# Designing an antibody against a Roseateles SmpA/OmlA lipoprotein

A tryptophan, the largest of the amino acids, sits in a short loop between two strands, with a glutamate and an arginine close by. It marks our site on the target, a lipoprotein SmpA/OmlA domain-containing protein from Roseateles.

Target sequence: MSARRTRGPVSRRQLLLGLAALAAGCAMTPAIRHDQLSLLSKGQTPAQVQALLGLPPLAQRSLTVEGRTLELHRYVLMTGSQPEVYVLAYEWGRLLYWGSIPEFKRQADPDLVRAITMMVGV

Starting antibody Fv: VH: EVKLQESGGGLVQPGGSMKLSCVASGFTLDDSLMSWVRQSPEKGLEWVAEISVGGGNVATHYAESVKGKFIISRDDSKSRLYLQMNSLRAEDTGIYYCVLFDFNLRATDYWGQGTSVTVSS VL: DIQLTQSPAFMAASPGEKVTITCSVSSSISTSALHWYQQKSETSPKPWIYGTSNLMSGVPVRFSGSGSGTSYSLTISSMEAEDAATYYCQQSTKPPATFGGGTKLEIK

The predicted pose of the binder on its target:
């Protein structure tokens, strides 16, 4: 199977972990491990983050929220065997915040809350 | 009130060394990125070096033109940023600005007034 | 390194004229990582527009920014004498965080 990453989150009906089962060594959505989260720091660029995580994001989206331009990068985080959507937010091309969808929604910064709401409500 | 004040510039001979200092006041340096940017008539604005601290980690980056010659450092106990400049050449002449990127207040809102560095015989 | 090329290098505009300054980027960057600075004589550069289109506090609404990918612009809808300055674009996606060569804008 020659699956290619597509524009937008699974927009060509590619769902996370929706690939047909294969023999040993099944193809899976590339995911970051929980222990890699400690490598992230505010101020990192997207290129630095990609080098640290060893993966490009699955999707990217730029949003304007209350006069701020935020760029959201989506990943899958594996906690044990459970995949979870994980989002990195950049402003000025520099990493500002990272978390799961629930963690973004609990953020004290209302612009981050609005940005994730716009991202998932599309 | 956030203030940045550079010092340590002046005239220096080619091959010489000089250390620039920037005093930061009115904020804490945690979760910040500090940079040196220089300006000359020939090259315009040129990013020189940056140093960041986040989550206990320190990271530095340098422009290729100064790598191996310049050393950026910070002393958070004194709220100071430094730029050690070695093996200076005429092309290093310019106005050097201290710049603060605060991840909570938006980048580059805080520039110092600059300190002039002249490398000539 | 990502190179930024500004055009024009110099221009003059009469009061009330529309002014457009362009910034071409050598490879595609995110709109969140393209910024503009205004610098007047004998002062440090001031952040002016960040993330392509967001005006810094105190910037007159006659200024706007737009663009995507490799092509960005700063526009003044109606030139005023106080707008005479040098304008620089900057990218912050990839070190080194490079600047454009500047556009010197004068009032006629």
């Amino acid at each position: 199977m020659s699956a290619r990453r597509t524009r937008g989150p699974v927009s060509r009906r590619q769902l996370l972990l929706g690939l047909a089962a294969l023999a040993a060594g099944c193809a899976m959505t590339p995911a970051i491990r929980h222990d890699q989260l400690s490598l992230l720091s505010k101020g990192q660029t997207p290129a630095q983050v990609q080098a640290l995580l060893g993966l490009p994001p699955l999707a990217q989206r730029s949003l304007t929220v209350e006069g701020r331009t935020l760029e959201l990068h989506r990943y899958v985080l594996m906690t044990g065997s459970q995949p979870e959507v994980y989002v990195l937010a950049y402003e000025w091309g520099r990493l500002l915040y990272w978390g799961s969808i629930p963690e973004f929604k609990r953020q004290a910064d209302p612009d981050l809350v609005r940005a994730i709401t716009m991202m998932v409500g599309v | 009130e956030v203030k940045l004040q550079e010092s340590g510039g002046g005239l220096v001979q080619p091959g010489g060394s000089m250390k620039l200092s920037c005093v930061a006041s009115g904020f804490t340096l945690d979760d910040s990125l500090m940079s040196w940017v220089r300006q000359s008539p020939e090259k315009g604005l040129e990013w020189v070096a940056e140093i960041s601290v986040g989550g206990g980690n320190v990271a530095t980056h340098y422009a290729e033109s100064v790598k191996g010659k310049f050393i950026i450092s910070r002393d958070d106990s004194k709220s100071r940023l430094y730029l050690q400049m070695n093996s200076l050449r005429a092309e290093d002449t310019g106005i050097y600005y201290c710049v603060l990127f605060d991840f909570n207040l938006r980048a580059t809102d805080y520039w110092g007034q600059g300190t002039s560095v002249t490398v000539s015989s | 390194d990502i190179q930024l090329t500004q055009s024009p290098a110099f221009m003059a505009a009469s009061p009330g004229e529309k002014v457009t300054i362009t910034c071409s980027v050598s490879s595609s960057i995110s709109t969140s990582a393209l910024h503009w600075y205004q610098q007047k004589s004998e002062t440090s550069p001031k952040p002016w527009i960040y993330g392509t289109s967001n005006l810094m506090s105190g910037v007159p609404v006659r200024f706007s920014g737009s663009g995507s990918g490799t092509s960005y612009s700063l526009t003044i809808s109606s030139m005023e004498a106080e707008d005479a300055a040098t304008y620089y674009c900057q990218q912050s996606t990839k070190p080194p965080a490079t600047f454009g060569g500047g556009t010197k804008l004068e009032i006629k």

Each chain is numbered sequentially, and antibody residues are labelled heavy or light. All structures and binding outcomes here come from computation, not measurement. The starting design, our first baseline, has no reliably predicted position on the target.

## 1. Heavy A107P

Problem: What happens when proline, which restricts the backbone, replaces heavy A107 in CDR-H3?

Solution: The predicted effect is neutral, and the baseline stays. Heavy P107 rests against target E91, but that contact alone brings no evident advantage.

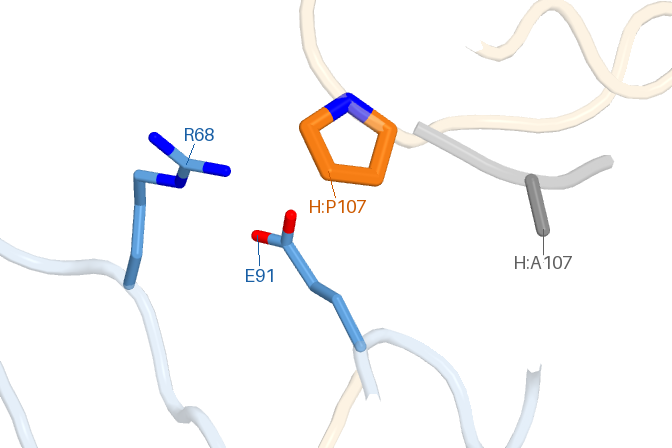
Heavy A107P near target R68 and E91, with the old binder laid onto the new pose; the old side chain is gray, the new one orange and target residues blue. Each close-up shows one of several predicted models, with close polar atoms joined by dashes; a bond that most other predictions lack is treated as absent in the text.

## 2. Heavy R106K, heavy A107P and light T93Y

Problem: Suppose heavy A107P comes with heavy R106K next door and light T93Y in CDR-L3. How does this mutant fare?

Solution: The predicted effect is strongly positive, and all three swaps enter the baseline. Light Y93 lies against target P46 and A47, at the start of a helix, and makes backbone hydrogen bonds with target T45 and A47. Heavy P107 again meets target E91, while heavy K106 finds no lasting partner.

Tyrosine's broad ring may help seat the loop on the helix, but no mutant tests that swap alone, so the credit belongs to the combination.

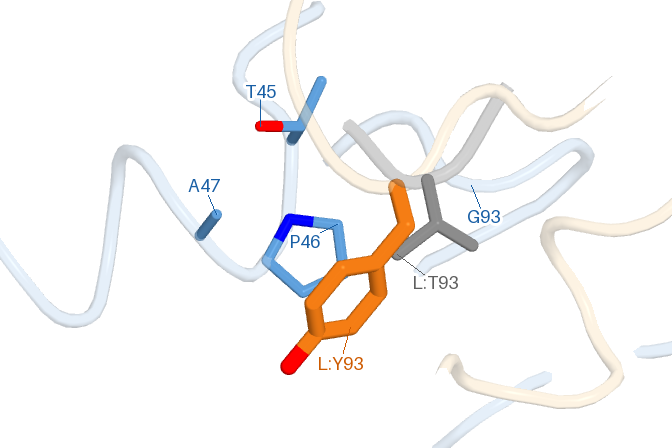
Light T93Y with target T45, P46, A47 and G93.

## 3. Heavy F103D

Problem: Heavy F103D trades an aromatic ring in CDR-H3 for a short acid. What follows?

Solution: A large negative effect is predicted, so heavy F103 stays. Its ring lies against target K42, G43 and R94, whereas the mutant cannot be placed reliably. Lysine and arginine carry their charges on long hydrocarbon stems, and this patch probably rewards covering those stems more than offering an opposite charge.

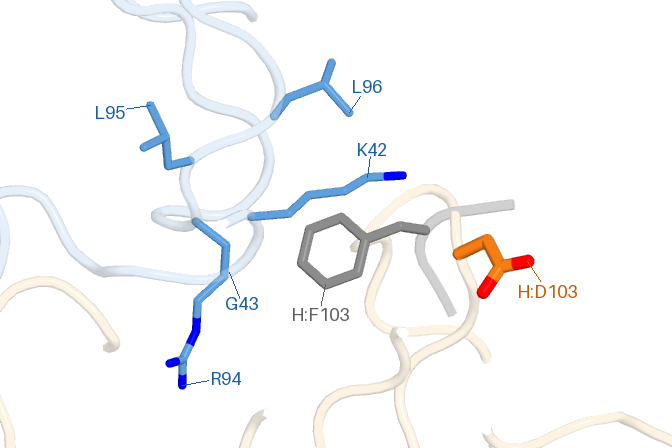
Heavy F103D with target K42, G43, R94, L95 and L96.

## 4. Heavy D109E

Problem: What does one extra methylene do, when heavy D109E lengthens an acid in CDR-H3?

Solution: Its predicted effect is positive, and the swap is kept. Both acids touch target W92. Elsewhere, heavy F101 gains contact with target R94, heavy F103 exchanges target K42 for E91 and L95, and heavy D31 loses its packing and salt bridge with target K42. The longer side chain may let the loop settle differently, though these mixed changes do not clearly explain the gain.

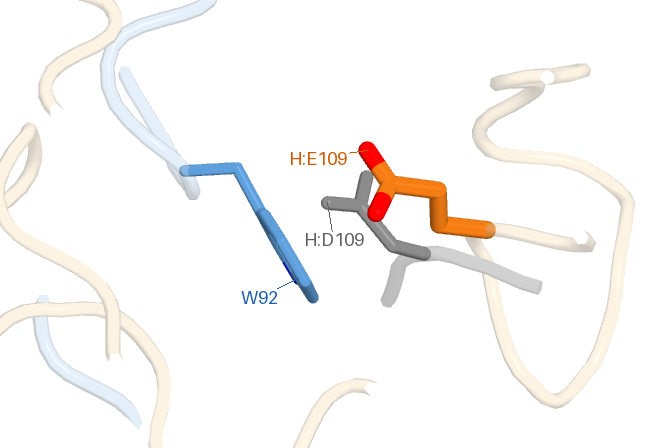
Heavy D109E with target W92.

## 5. Heavy F101L

Problem: Heavy F101L replaces a CDR-H3 ring with a smaller, aliphatic side chain. Which way does the prediction move?

Solution: It moves in the positive direction, giving a new baseline. Leucine keeps the ring's contacts with target W92 and R94. Target K42 regains its salt bridge with heavy D31 and touches heavy V53 and F103, while heavy F103 leaves target E91 and L95.

Leucine may simply fit more comfortably. The previous mutant improved while losing contacts with target K42, so their return is unlikely to be the whole explanation.

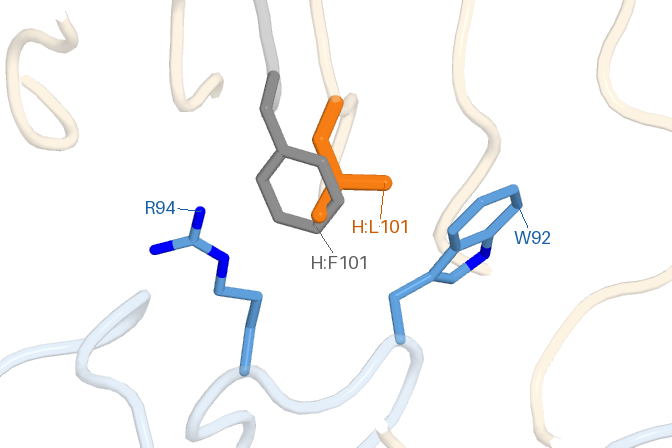
Heavy F101L with target W92 and R94.

## 6. Light Y50L

Problem: What about a similar ring-to-leucine swap in the framework, light Y50L?

Solution: Here the predicted effect is strongly negative, and the baseline holds. Light Y50 touches target E91 and W92 and hydrogen-bonds to that glutamate. Leucine, with no polar group on its side chain, keeps only the tryptophan contact. Heavy F103 also loses target L96. A new salt bridge between heavy K106 and target D111 apparently cannot compensate.

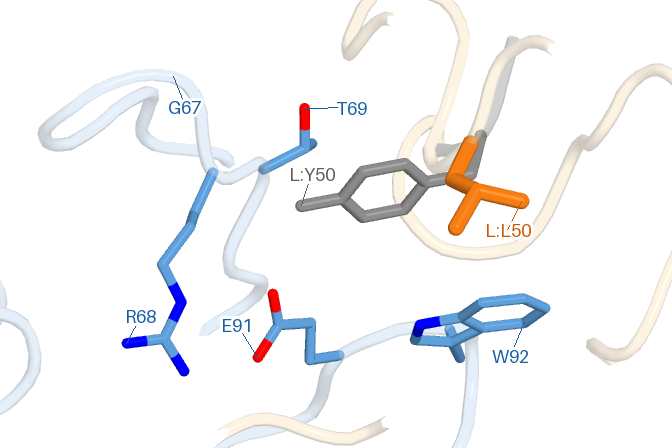
Light Y50L with target G67, R68, T69, E91 and W92.

## 7. Heavy L101I

Problem: Heavy L101I exchanges leucine for its isomer in CDR-H3. What would you expect?

Solution: The modelled effect is large and negative, so leucine remains. Where leucine sits against target W92 and R94, isoleucine only grazes the tryptophan. Heavy D31, V53 and F103 all lose their hold on target K42.

Phenylalanine and leucine both branch farther from the backbone than isoleucine does. The position therefore seems to need a particular shape as well as hydrophobicity.

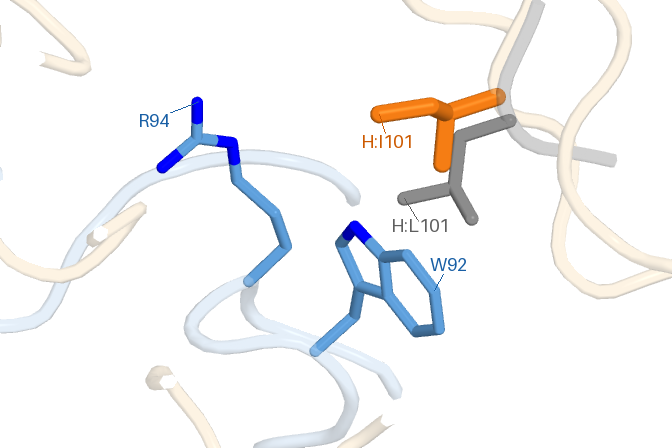
Heavy L101I with target W92 and R94.

## 8. Light S32P

Problem: How does CDR-L1 respond to a proline, through light S32P?

Solution: The swap has a strongly negative predicted effect and is dropped. The backbone of light S32 hydrogen-bonds to target E71 and G93. Proline keeps the bond to the glycine and touches target T69 and E71, but loses the bond to the glutamate, plausibly because it has no amide hydrogen. Hydrogen bonds from light T31 to target S62 and from light G51 to target T69 vanish too.

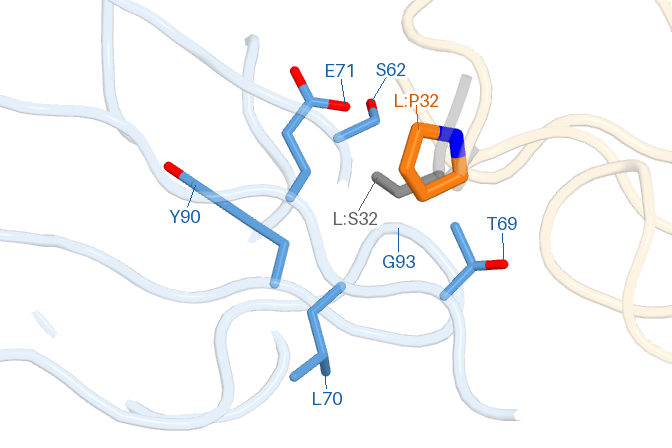
Light S32P with target S62, T69, L70, E71, Y90 and G93.

## 9. Heavy K106R, light A33S and light A97I

Problem: Heavy K106R restores the original arginine, light A33S adds a hydroxyl in CDR-L1, and light A97I adds bulk in CDR-L3. What is the net result?

Solution: Together they have a positive predicted effect and join the baseline. Heavy K106 only leans on target R68. Arginine keeps that contact, and adds a salt bridge with target D111 and a hydrogen bond to the backbone of target E66. These may outweigh the like charge nearby.

Light S33 brushes target P46 as well as G93, which the alanine already grazes. Light I97 just reaches target T45 and R94, where alanine has no stable contact. The arginine offers the most visible explanation, but its contribution is not isolated.

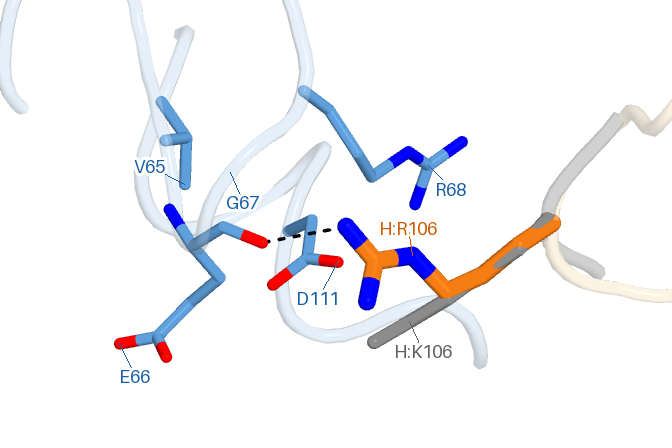
Heavy K106R with target V65, E66, G67, R68 and D111.

## 10. Heavy R106D, light S33H and light S92D

Problem: Now heavy R106D reverses a charge, light S33H adds a ring, and light S92D puts an acid in CDR-L3. What do they do together?

Solution: The computed effect is strongly negative, leaving the baseline unchanged. With no dependable pose, we can only consider what is at risk. Aspartate at heavy 106 could repel target D111, histidine could crowd target P46 and G93, and light D92 could disrupt serine's hydrogen bond to the backbone of target W92. Any of these may contribute.

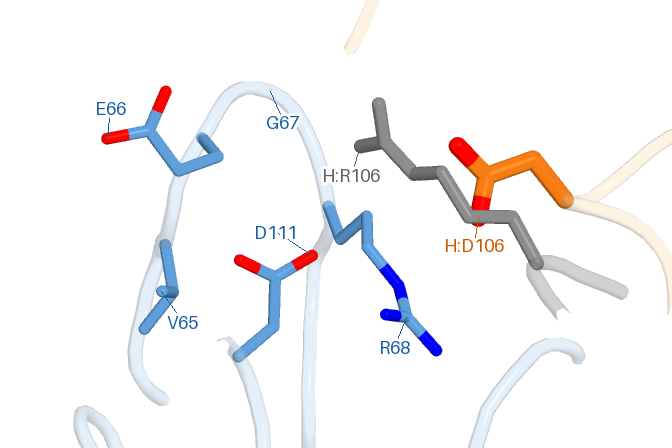
Heavy R106D with target V65, E66, G67, R68 and D111, the mutant laid onto the earlier design's pose.

## 11. Heavy P107I

Problem: What if heavy P107I replaces the CDR-H3 proline with a branched hydrophobic residue?

Solution: A strongly negative effect is predicted, and proline is retained. Heavy P107 touches target E91 while its backbone hydrogen-bonds to target W92; the mutant has no convincing placement. Proline may shape the loop for that bond, or isoleucine may be too bulky. Recall, though, that proline alone does no better than alanine in the starting design.

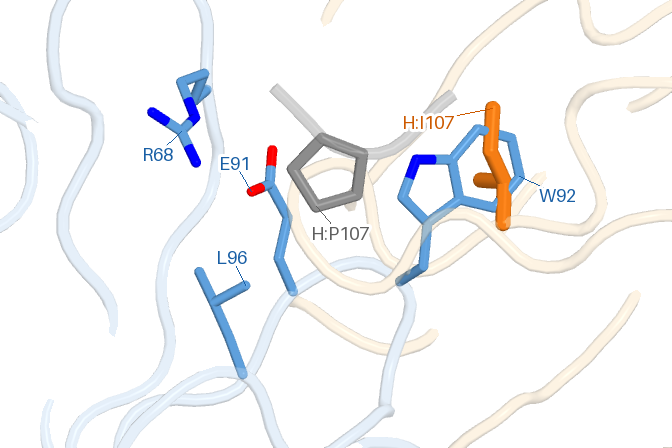
Heavy P107I with target R68, E91, W92 and L96, the mutant laid onto the earlier design's pose.

## 12. Light S92Y

Problem: Light S92Y keeps a hydroxyl in CDR-L3 but mounts it on a ring. How does that compare?

Solution: The predicted effect is sharply negative, so serine stays. Tyrosine reaches target R94 but gives up the hydrogen bond to the backbone of target W92, and heavy V53 parts from target K42. That bond probably requires a hydroxyl held close to the antibody's own backbone.

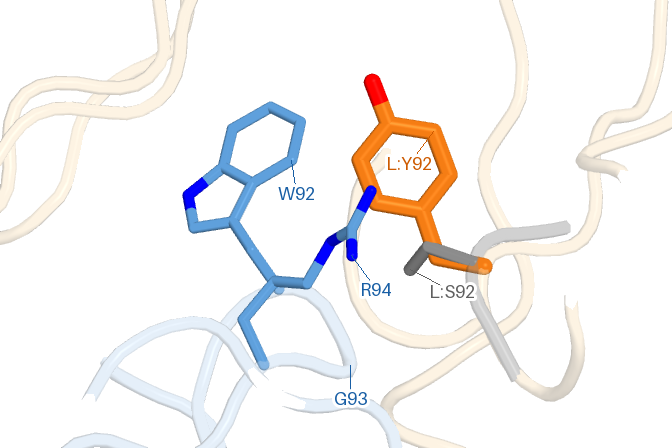
Light S92Y with target W92, G93 and R94.

## 13. Heavy T108K

Problem: What comes of adding a long, basic side chain to CDR-H3 with heavy T108K?

Solution: The predicted effect is essentially nil, and the swap is not carried forward. Either residue merely skims target W92. New contacts pair heavy P107 with target L96, light S32 with target E71 and light P47 with target W92, while light N54 loses its hydrogen bond to target T69. These changes may cancel out.

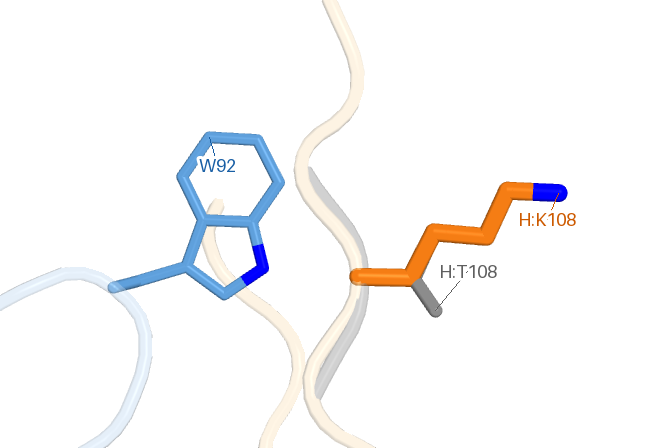
Heavy T108K with target W92.

## 14. Heavy E50Q, heavy R106Y and light N54Q

Problem: Heavy E50Q removes a charge in CDR-H2, heavy R106Y removes one in CDR-H3, and light N54Q lengthens an amide in CDR-L2. Where does this mutant land?

Solution: Its predicted effect is strongly negative, and none of the swaps is kept. The antibody no longer has a reliable pose. In the baseline, heavy E50 and R106 form salt bridges with target R94 and D111 respectively, while light N54 touches target R68 and hydrogen-bonds to target T69. Losing both bridges is a plausible cause, but the three swaps cannot be separated.

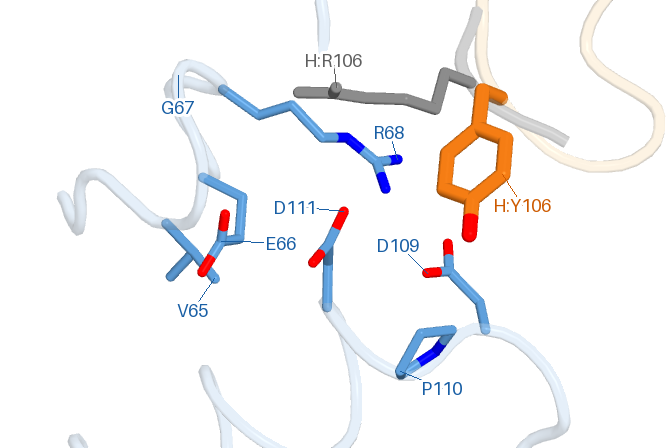
Heavy R106Y with target residues including E66, R68 and D111, the mutant laid onto the earlier design's pose.

## What this target wants

The best design is mutant 9, predicted to be far better than the start. It carries heavy F101L, A107P and D109E, and light A33S, T93Y and A97I.

Final sequence: VH: EVKLQESGGGLVQPGGSMKLSCVASGFTLDDSLMSWVRQSPEKGLEWVAEISVGGGNVATHYAESVKGKFIISRDDSKSRLYLQMNSLRAEDTGIYYCVLLDFNLRPTEYWGQGTSVTVSS VL: DIQLTQSPAFMAASPGEKVTITCSVSSSISTSSLHWYQQKSETSPKPWIYGTSNLMSGVPVRFSGSGSGTSYSLTISSMEAEDAATYYCQQSYKPPITFGGGTKLEIK

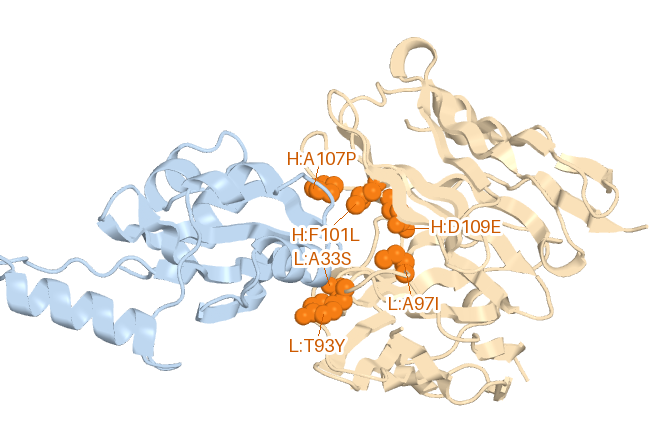
The final complex, with the target pale blue, the binder pale orange and side chains that differ from the start as orange spheres.

The predictions favor surrounding target W92 with leucine at heavy 101, proline at heavy 107, glutamate at heavy 109, a small hydrogen-bonding serine at light 92, and a tyrosine at light 50 that also bonds to target E91.

Around that core, they favor an aromatic ring at heavy 103 against target K42 and R94, and a backbone free to donate a hydrogen bond at light 32. The best model also sets light Y93 against the helix and pairs heavy D31, E50 and R106 with target K42, R94 and D111 respectively, though none of these is tested alone.

The predictions argue against an acid at heavy 103, isoleucine at heavy 101 or 107, leucine at light 50, proline at light 32, a bulky ring at light 92, and combinations that remove the salt-bridging charges.